User: The target is the SCP2 domain-containing protein from Chironomus: MGLISEAEAFPKIQARLDKVDPNNQKVVHVFKLKIQQNGAIVKTMMLDLVKIKFYEGDEEAECTLVLDDALLNDIVFKRTDGMEELKDGRLVVEGNVELLMKLKEALSGPPPS

The starting antibody Fv, numbered sequentially along each chain, is: VH: QVQLVQSGAEVKKPGASVKVSCKASGYTFTSHFMHWVRQAPGQGLEWIGKIFPGRGRTHFNQKFEDRATLTVDRSTSTVYMELSSLRSEDTAVYYCAKFGNIRRDYWGQGTTVTVSS VL: DIQMTQSPSSLSASVGDRVTITCRTSGNILIFLAWYQQKPGKAPKLLIYNANRLADAVPSRFSGSGSGTDYTLTISSLQPEDFATYYCQHLYSSPYTFGGGTKVEIK

A model of the two together, with the target as the first chain:
């Protein structure tokens, strides 16, 4: 039994990356996602917006998000407000928080068609 | 066990430069910001800037941007802070620190820099 | 730049007192505020991160609250080892400024 986000959120993230226009890209930075189950990190993913790739790895990143598998899924499908999850401690941000705010702004509109 | 070990005290004349080192151990050096903070005698804490060793990206308090330089040597896990055009008001204890919205912080022991004629 | 106004600048208290220190920001920092304790000759020590989360090995008499622009550090029952200077710091955006400090003195 794999992660819920691996089956649901990951394909959604990849689909949005496939539509990124490298000539009109607002966030050009590397993010890391540490995905938890039962309080333990079970998978680490790179969201590399310099190379426009999403893959399993534990490389250098300026901004790291630590969150439960189910929460990642809920954020990607817009079932919850990430800012409230930060306040409640279910979403943890390490490193450069400004990059997370910029990423949120970039994701607020539809992907370029 | 995370450790941040700084270089020793410095005495400088006005107009000189100082370079303080901070050697990190006990964690993945390239995956976390290193901050620099100073404290003048009897004064509060003042944030100077930060560096992300994995990418070399720096951010500075604008007060120091013209005079401060942060660099890294990844092979020795060491960050360097250089402050040029020193003035007497730059007399302070300089700290390197690992912090950033996480449950534990780590600070170097501090490096006293004295600027006097 | 986000300015940090910390008050009071000093206070006198007795062991067992409840102590409240405030930090007000000139702009919204969401929850990205830390509280530090510093004793003379020592580096600061983290007490509270993300406004209300207790740092490792910090006694539960310390607590933090607030969001947006208004934040509070509370010591519920002051102990002899708590006489120190306290600083707030925001970690929302560069520069990561500190408050001016609050010196808590034995009365």
């Amino acid at each position: 039994m794999g992660l819920i986000s691996e089956a649901e959120a990951f394909p959604k993230i990849q689909a949005r990356l496939d539509k990124v226009d490298p000539n009109n890209q607002k966030v050009v930075h590397v993010f890391k996602l540490k995905i938890q189950q039962n309080g333990a990190i079970v998978k680490t993913m790179m969201l590399d917006l310099v190379k426009i790739k999403f893959y399993e790895g534990d490389e250098e990143a300026e901004c790291t998000l630590v969150l439960d598998d189910a929460l990642l899924n809920d954020i990607v499908f817009k079932r919850t407000d990430g800012m409230e999850e930060l306040k409640d401690g279910r979403l943890v941000v390490e490193g450069n928080v400004e990059l997370l705010m910029k990423l949120k702004e970039a994701l607020s509109g539809p992907p370029p068609s | 066990q995370v450790q941040l070990v700084q270089s020793g005290a410095e005495v400088k004349k006005p107009g000189a430069s100082v370079k303080v080192s901070c050697k990190a151990s006990g964690y993945t050096f390239t995956s976390h910001f290193m901050h620099w903070v100073r404290q003048a005698p009897g004064q509060g804490l003042e944030w100077i800037g930060k560096i992300f060793p994995g990418r070399g990206r720096t951010h500075f308090n604008q007060k120091f941007e013209d005079r401060a330089t942060l660099t890294v040597d990844r092979s020795t896990s060491t960050v360097y802070m250089e402050l040029s055009s020193l003035r007497s008001e730059d007399t302070a204890v300089y700290y390197c620190a690992k912090f950033g919205n996480i449950r534990r912080d780590y600070w170097g022991q501090g490096t006293t820099v004295t600027v006097s004629s | 730049d986000i300015q940090m106004t910390q008050s009071p600048s000093s206070l006198s208290a007795s062991v067992g007192d409840r102590v409240t220190i405030t930090c007000r920001t000139s702009g919204n920092i969401l929850i990205f505020l830390a509280w530090y304790q510093q004793k003379p000759g020592k580096a600061p020590k983290l007490l509270i991160y993300n406004a209300n989360r207790l740092a490792d090995a910090v006694p539960s008499r310390f607590s933090g609250s607030g969001s947006g622009t208004d934040y509070t550090l509370t010591i519920s029952s002051l102990q002899p080892e708590d006489f120190a200077t306290y600083y707030c710091q925001h970690l929302y955006s560069s520069p990561y400024t500190f408050g001016g400090g609050t010196k808590v003195e034995i009365k």

Model: All the structures and binding effects discussed here are computed predictions, not measurements.

User: The first step is VL L30->R with VL R53->T. L30, in CDR-L1, rests against target M101, while R53, in CDR-L2, grazes target D88 and G89. What happens?

Model: Predicted affinity is much lower, and no reliable pose emerges. A charged arginine may suit the greasy methionine poorly, but either mutation could be responsible. The starting design remains the parent.

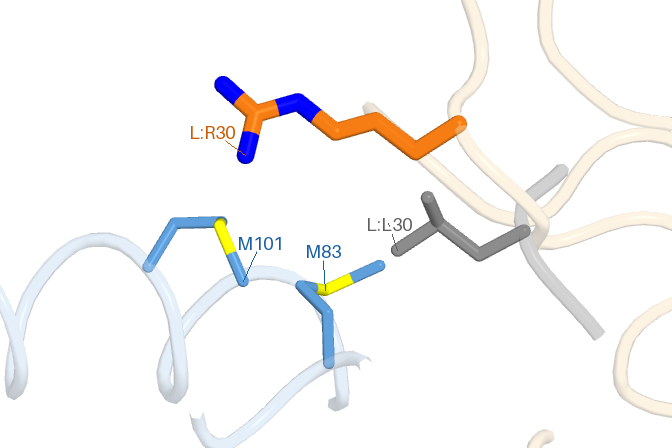
VL L30->R near target M83 and M101, with the old side chain gray, the new one orange and target residues blue. Dashes in these pictures mark polar contacts in a single prediction; a bond that most other predictions lack is treated as absent in the text.

User: What about VH T30->F with VL F32->S? T30, in CDR-H1, lies against target E60, and F32, in CDR-L1, covers target L86 and V97.

Model: The modelled interface deteriorates sharply, leaving the placement uncertain. Serine is probably too small and polar to cover those hydrophobic helix residues, though the VH mutation may also contribute.

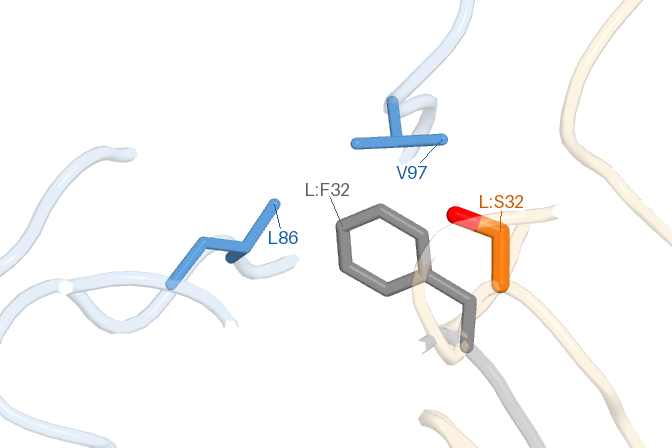
VL F32->S with target L86 and V97.

User: Next is VH G54->Y alone. This CDR-H2 glycine only brushes target E60.

Model: It is predicted to be very harmful, with no dependable pose. The loop may need glycine's flexibility or lack room for a ring.

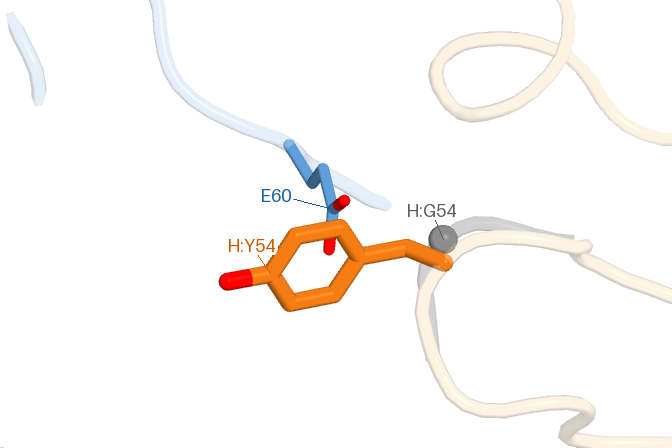
VH G54->Y with target E60.

User: How about VH T30->I, again at the E60 contact, with VL I31->Q? I31, in CDR-L1, sits against target L86 and K87.

Model: This is expected to be a far weaker binder, and it cannot be placed with confidence. Glutamine may spoil a nonpolar contact, or isoleucine may be a poor neighbor for the glutamate. The parent stays.

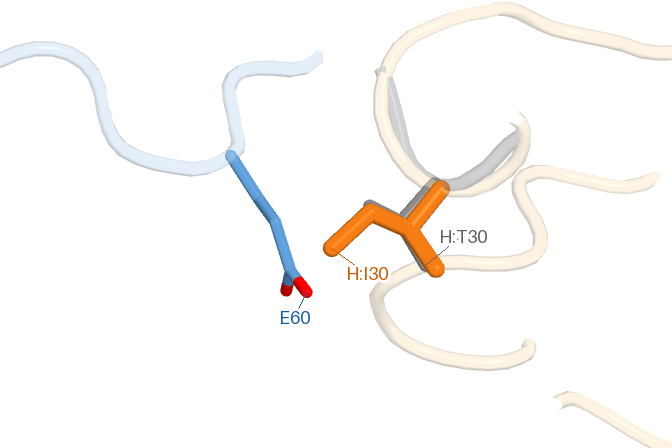
VH T30->I with target E60.

User: And VH R55->D? This CDR-H2 arginine makes only glancing contact with target V30, E60 and E62.

Model: The modelled interface improves greatly, and this becomes the parent. D55 has no lasting contact with the target, but the pose shifts. VH T28 now hydrogen-bonds to target E60, and VH S31 replaces T30 against it, while VH F33 draws back from target E62 and G95. Charge hardly explains an aspartate helping near glutamates, so the benefit may come from the new seating.

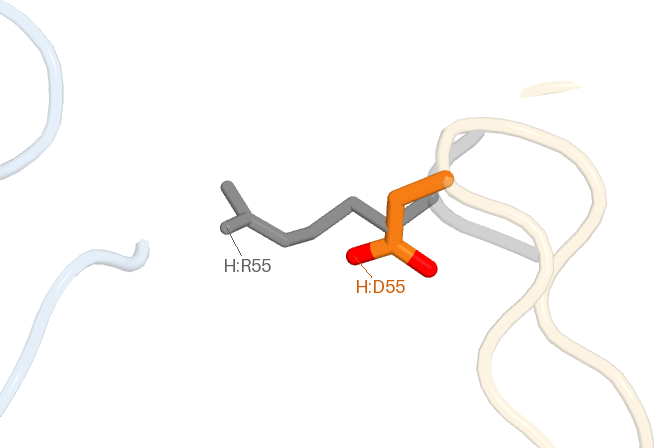
VH R55->D, with no target residue close enough to draw.

User: Now VL F32->Y with VL Y49->R. F32 currently touches target L86, V93 and V97, and framework residue Y49 just reaches target E94.

Model: Predicted affinity falls steeply, and the pair is dropped. No trustworthy pose shows which mutation is at fault, although arginine might have seemed a natural partner for E94.

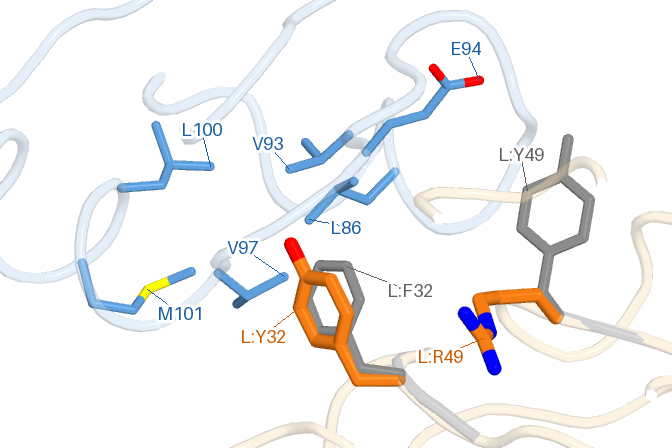
VL F32->Y and Y49->R with target L86, V93, E94 and V97.

User: What of VH F33->L with VH I102->T? F33, in CDR-H1, now skims target E62 and N96, and I102, in CDR-H3, skims target E94 and G95.

Model: The result is expected to be a stronger binder, and both mutations carry forward. L33 settles against N96 and T102 against E94, though VH N101 stops pressing on target V97. Smaller side chains may fit this polar stretch more closely, but their separate effects are unknown.

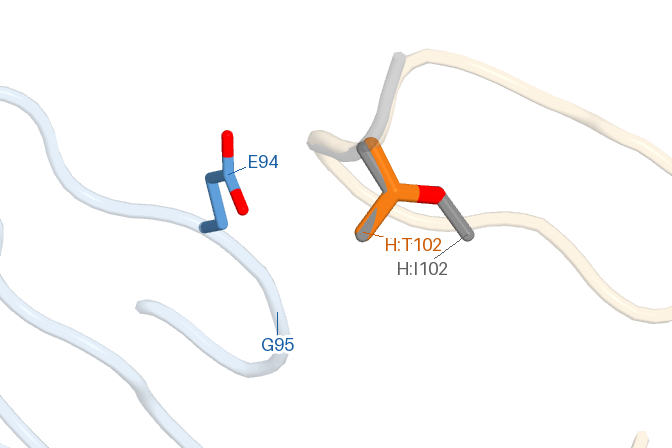
VH I102->T with target E94 and G95.

User: Suppose VL F32->L accompanies VL Y49->R, at the same contacts with target L86, V93 and V97, and with E94.

Model: The pair is predicted to be very harmful and yields no credible pose. Y49->R is common to this step and the F32->Y pairing, making it a suspect, but both also remove the phenylalanine.

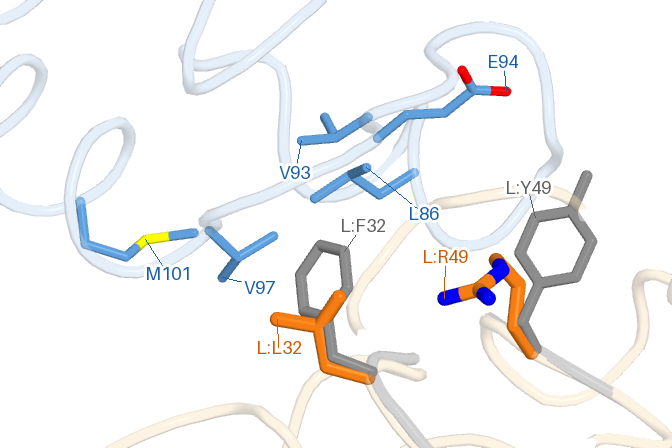
VL F32->L and Y49->R with target L86, V93, E94 and V97.

User: Then VH T28->E with VL F32->Y? T28, in CDR-H1, hydrogen-bonds to target E60, and F32 is on its hydrophobic patch.

Model: Predicted affinity is lower, so the parent stands. Y32 keeps the patch and adds a hydrogen bond to the backbone of target V93, but E28 loses hold of E60, plausibly through repulsion. The pose shifts, bringing VH F52 against target H29 while breaking VH R57's salt bridge to target E62. The milder loss here hints that Y49->R did harm earlier, though the parent differs.

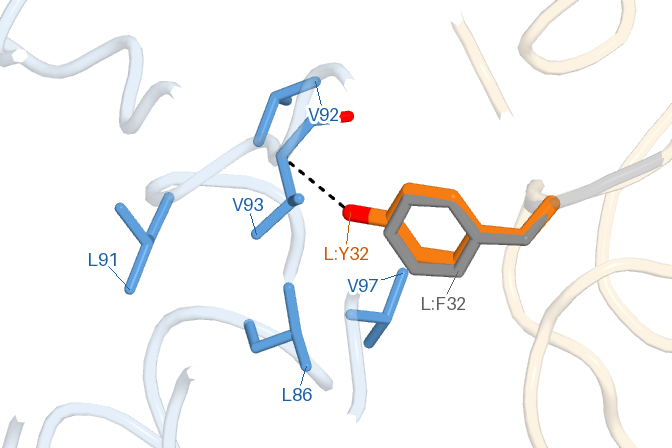
VL F32->Y with target L86, V93 and V97.

User: In CDR-L3, what about VL Y92->I with VL Y96->D? Y92 leans on target M101, and Y96 both touches and hydrogen-bonds to target E98.

Model: The modelled interface deteriorates badly, with no convincing pose. Aspartate would put a negative charge where a hydrogen-bond donor met E98, and losing the Y92 ring may add to the cost.

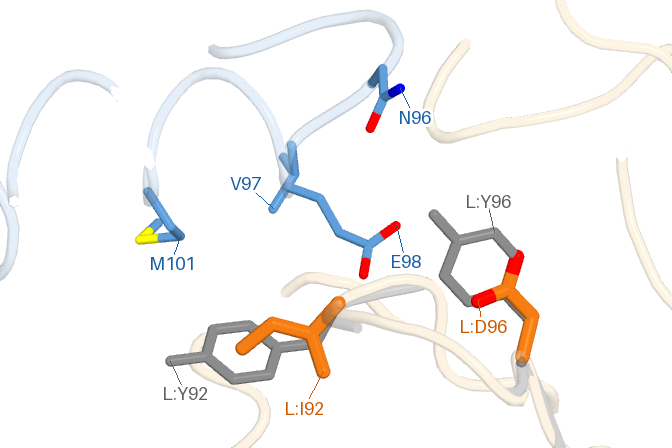
VL Y92->I and Y96->D with target V97, E98 and M101.

User: Next come VH S31->D and VH F52->L. S31, in CDR-H1, contacts target E60, and F52, in CDR-H2, lies against target E62.

Model: A much weaker binder is expected, and its position is unresolved. Aspartate right beside E60 could be repelled, and leucine lacks the flat ring that met E62. Neither is kept.

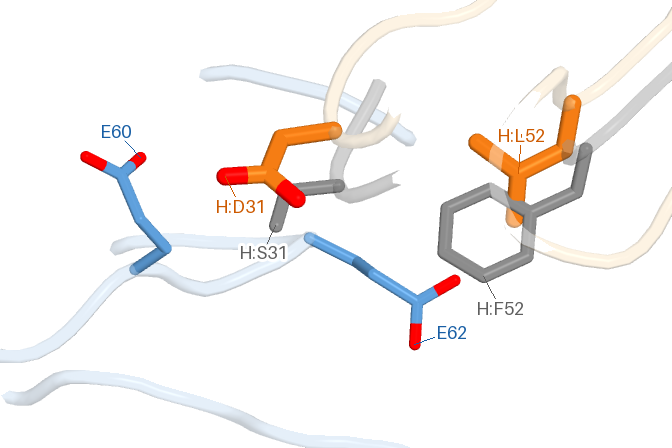
VH S31->D and F52->L with target E60 and E62.

User: And VH L33->S with VL S93->Y? L33 touches target N96, and S93, in CDR-L3, touches target E98.

Model: Predicted affinity drops a long way, again without a reliable pose. Serine could leave a gap at N96, or tyrosine could crowd E98.

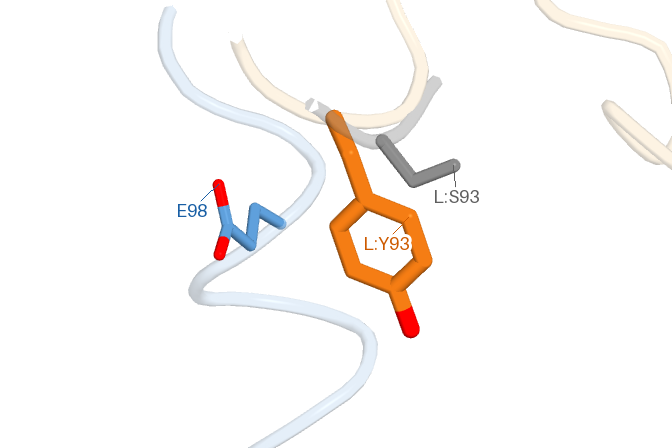
VL S93->Y with target E98.

User: What does VL L91->Y do alone? This CDR-L3 leucine scarcely reaches target V97.

Model: It is predicted to be very harmful. Y91 gets no better grip on V97. Hydrogen bonds appear from VH T30 to target E60 and from VH N101 to the target V93 backbone, but VH H32 loses its bond to E60, and VH G100 and N101 lose their backbone pairing with target G95. The larger ring probably disturbs neighboring CDR-H3.

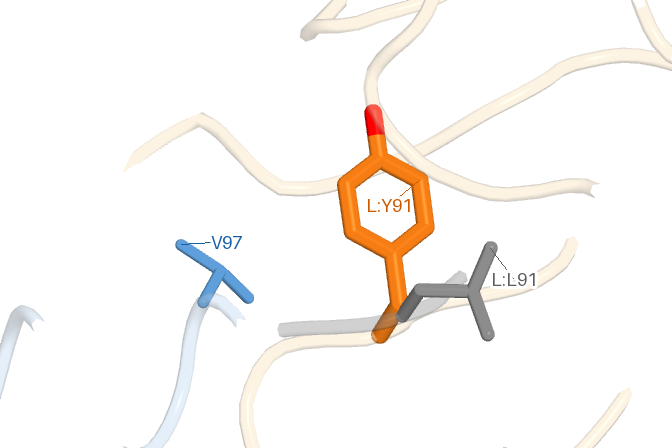
VL L91->Y with target V97.

User: Consider VH F52->H with VH R57->D, both in CDR-H2. F52 rests on target E62, while R57 forms a salt bridge with E62 and hydrogen-bonds to target H29.

Model: The modelled interface improves, giving a new parent. H52 lies against H29 and E62 and hydrogen-bonds to E62. D57 makes no persistent contact, and VH L33 leaves target N96. Histidine, a ring that can also donate a hydrogen bond, seems to take over part of the arginine's role, though neither mutation is tested alone.

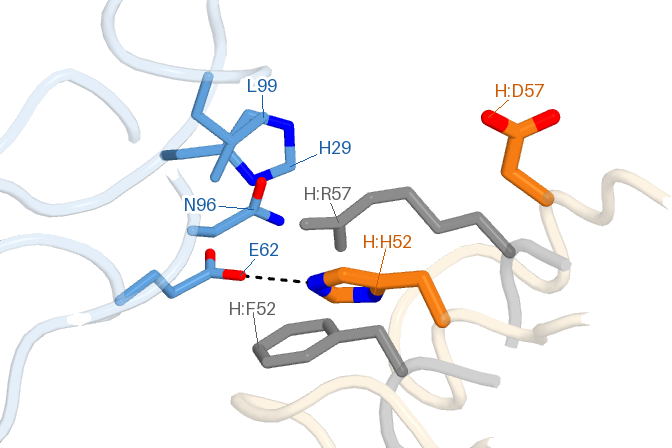
VH F52->H and R57->D with target H29 and E62.

User: How does VL F32->M fare by itself, given that F32 spans target L86, V93 and V97?

Model: It is expected to be a far weaker binder. M32 still reaches L86 and V97 but misses V93. VH L33 regains target N96 and VL L30 moves from target M83 to K87, while VH H52 and T102 no longer press on target E62 and E94. Hydrophobicity alone seems insufficient without a broad, rigid ring.

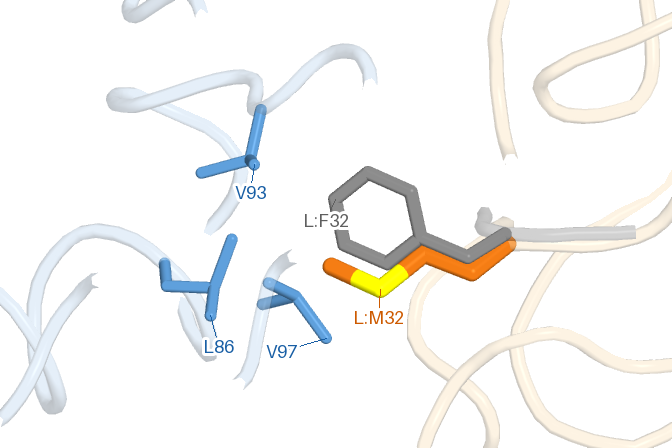
VL F32->M with target L86, V93 and V97.

User: Which design is best overall?

Model: The one carrying VH F33->L, F52->H, R55->D, R57->D and I102->T, with VL unchanged. Its predicted affinity is far higher than at the start, and its interface is confidently modelled: VH: QVQLVQSGAEVKKPGASVKVSCKASGYTFTSHLMHWVRQAPGQGLEWIGKIHPGDGDTHFNQKFEDRATLTVDRSTSTVYMELSSLRSEDTAVYYCAKFGNTRRDYWGQGTTVTVSS VL: DIQMTQSPSSLSASVGDRVTITCRTSGNILIFLAWYQQKPGKAPKLLIYNANRLADAVPSRFSGSGSGTDYTLTISSLQPEDFATYYCQHLYSSPYTFGGGTKVEIK

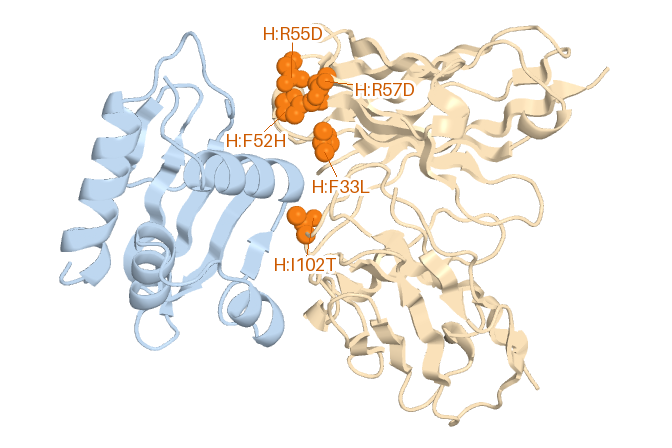
The final complex, with the target pale blue, the binder pale orange and side chains that differ from the start as orange spheres.

User: What does this target want from a binder?

Model: The predictions favor nonpolar cover from CDR-L1: phenylalanine at VL 32 over target L86, V93 and V97, flanked by VL I31 on L86 and K87 and VL L30 on M83. They also favor preserving the backbone pairing of VH G100 and N101 with target G95.

The surrounding glutamates mostly take neutral, polar partners. VH T28 bonds to E60, VH H52 to E62, VL Y49 to E94 and VL Y96 to E98. VH T102 also rests on E94, and VH K50 adds a salt bridge to E98.

The predictions disfavor tyrosine at VH 54 or VL 91 and methionine at VL 32. On less direct evidence from paired mutations, they argue against arginine at VL 49 and against acidic residues facing the glutamates at VH 28, VH 31 or VL 96. Aspartate is favored at VH 55 and accommodated at VH 57, where it stays off the target.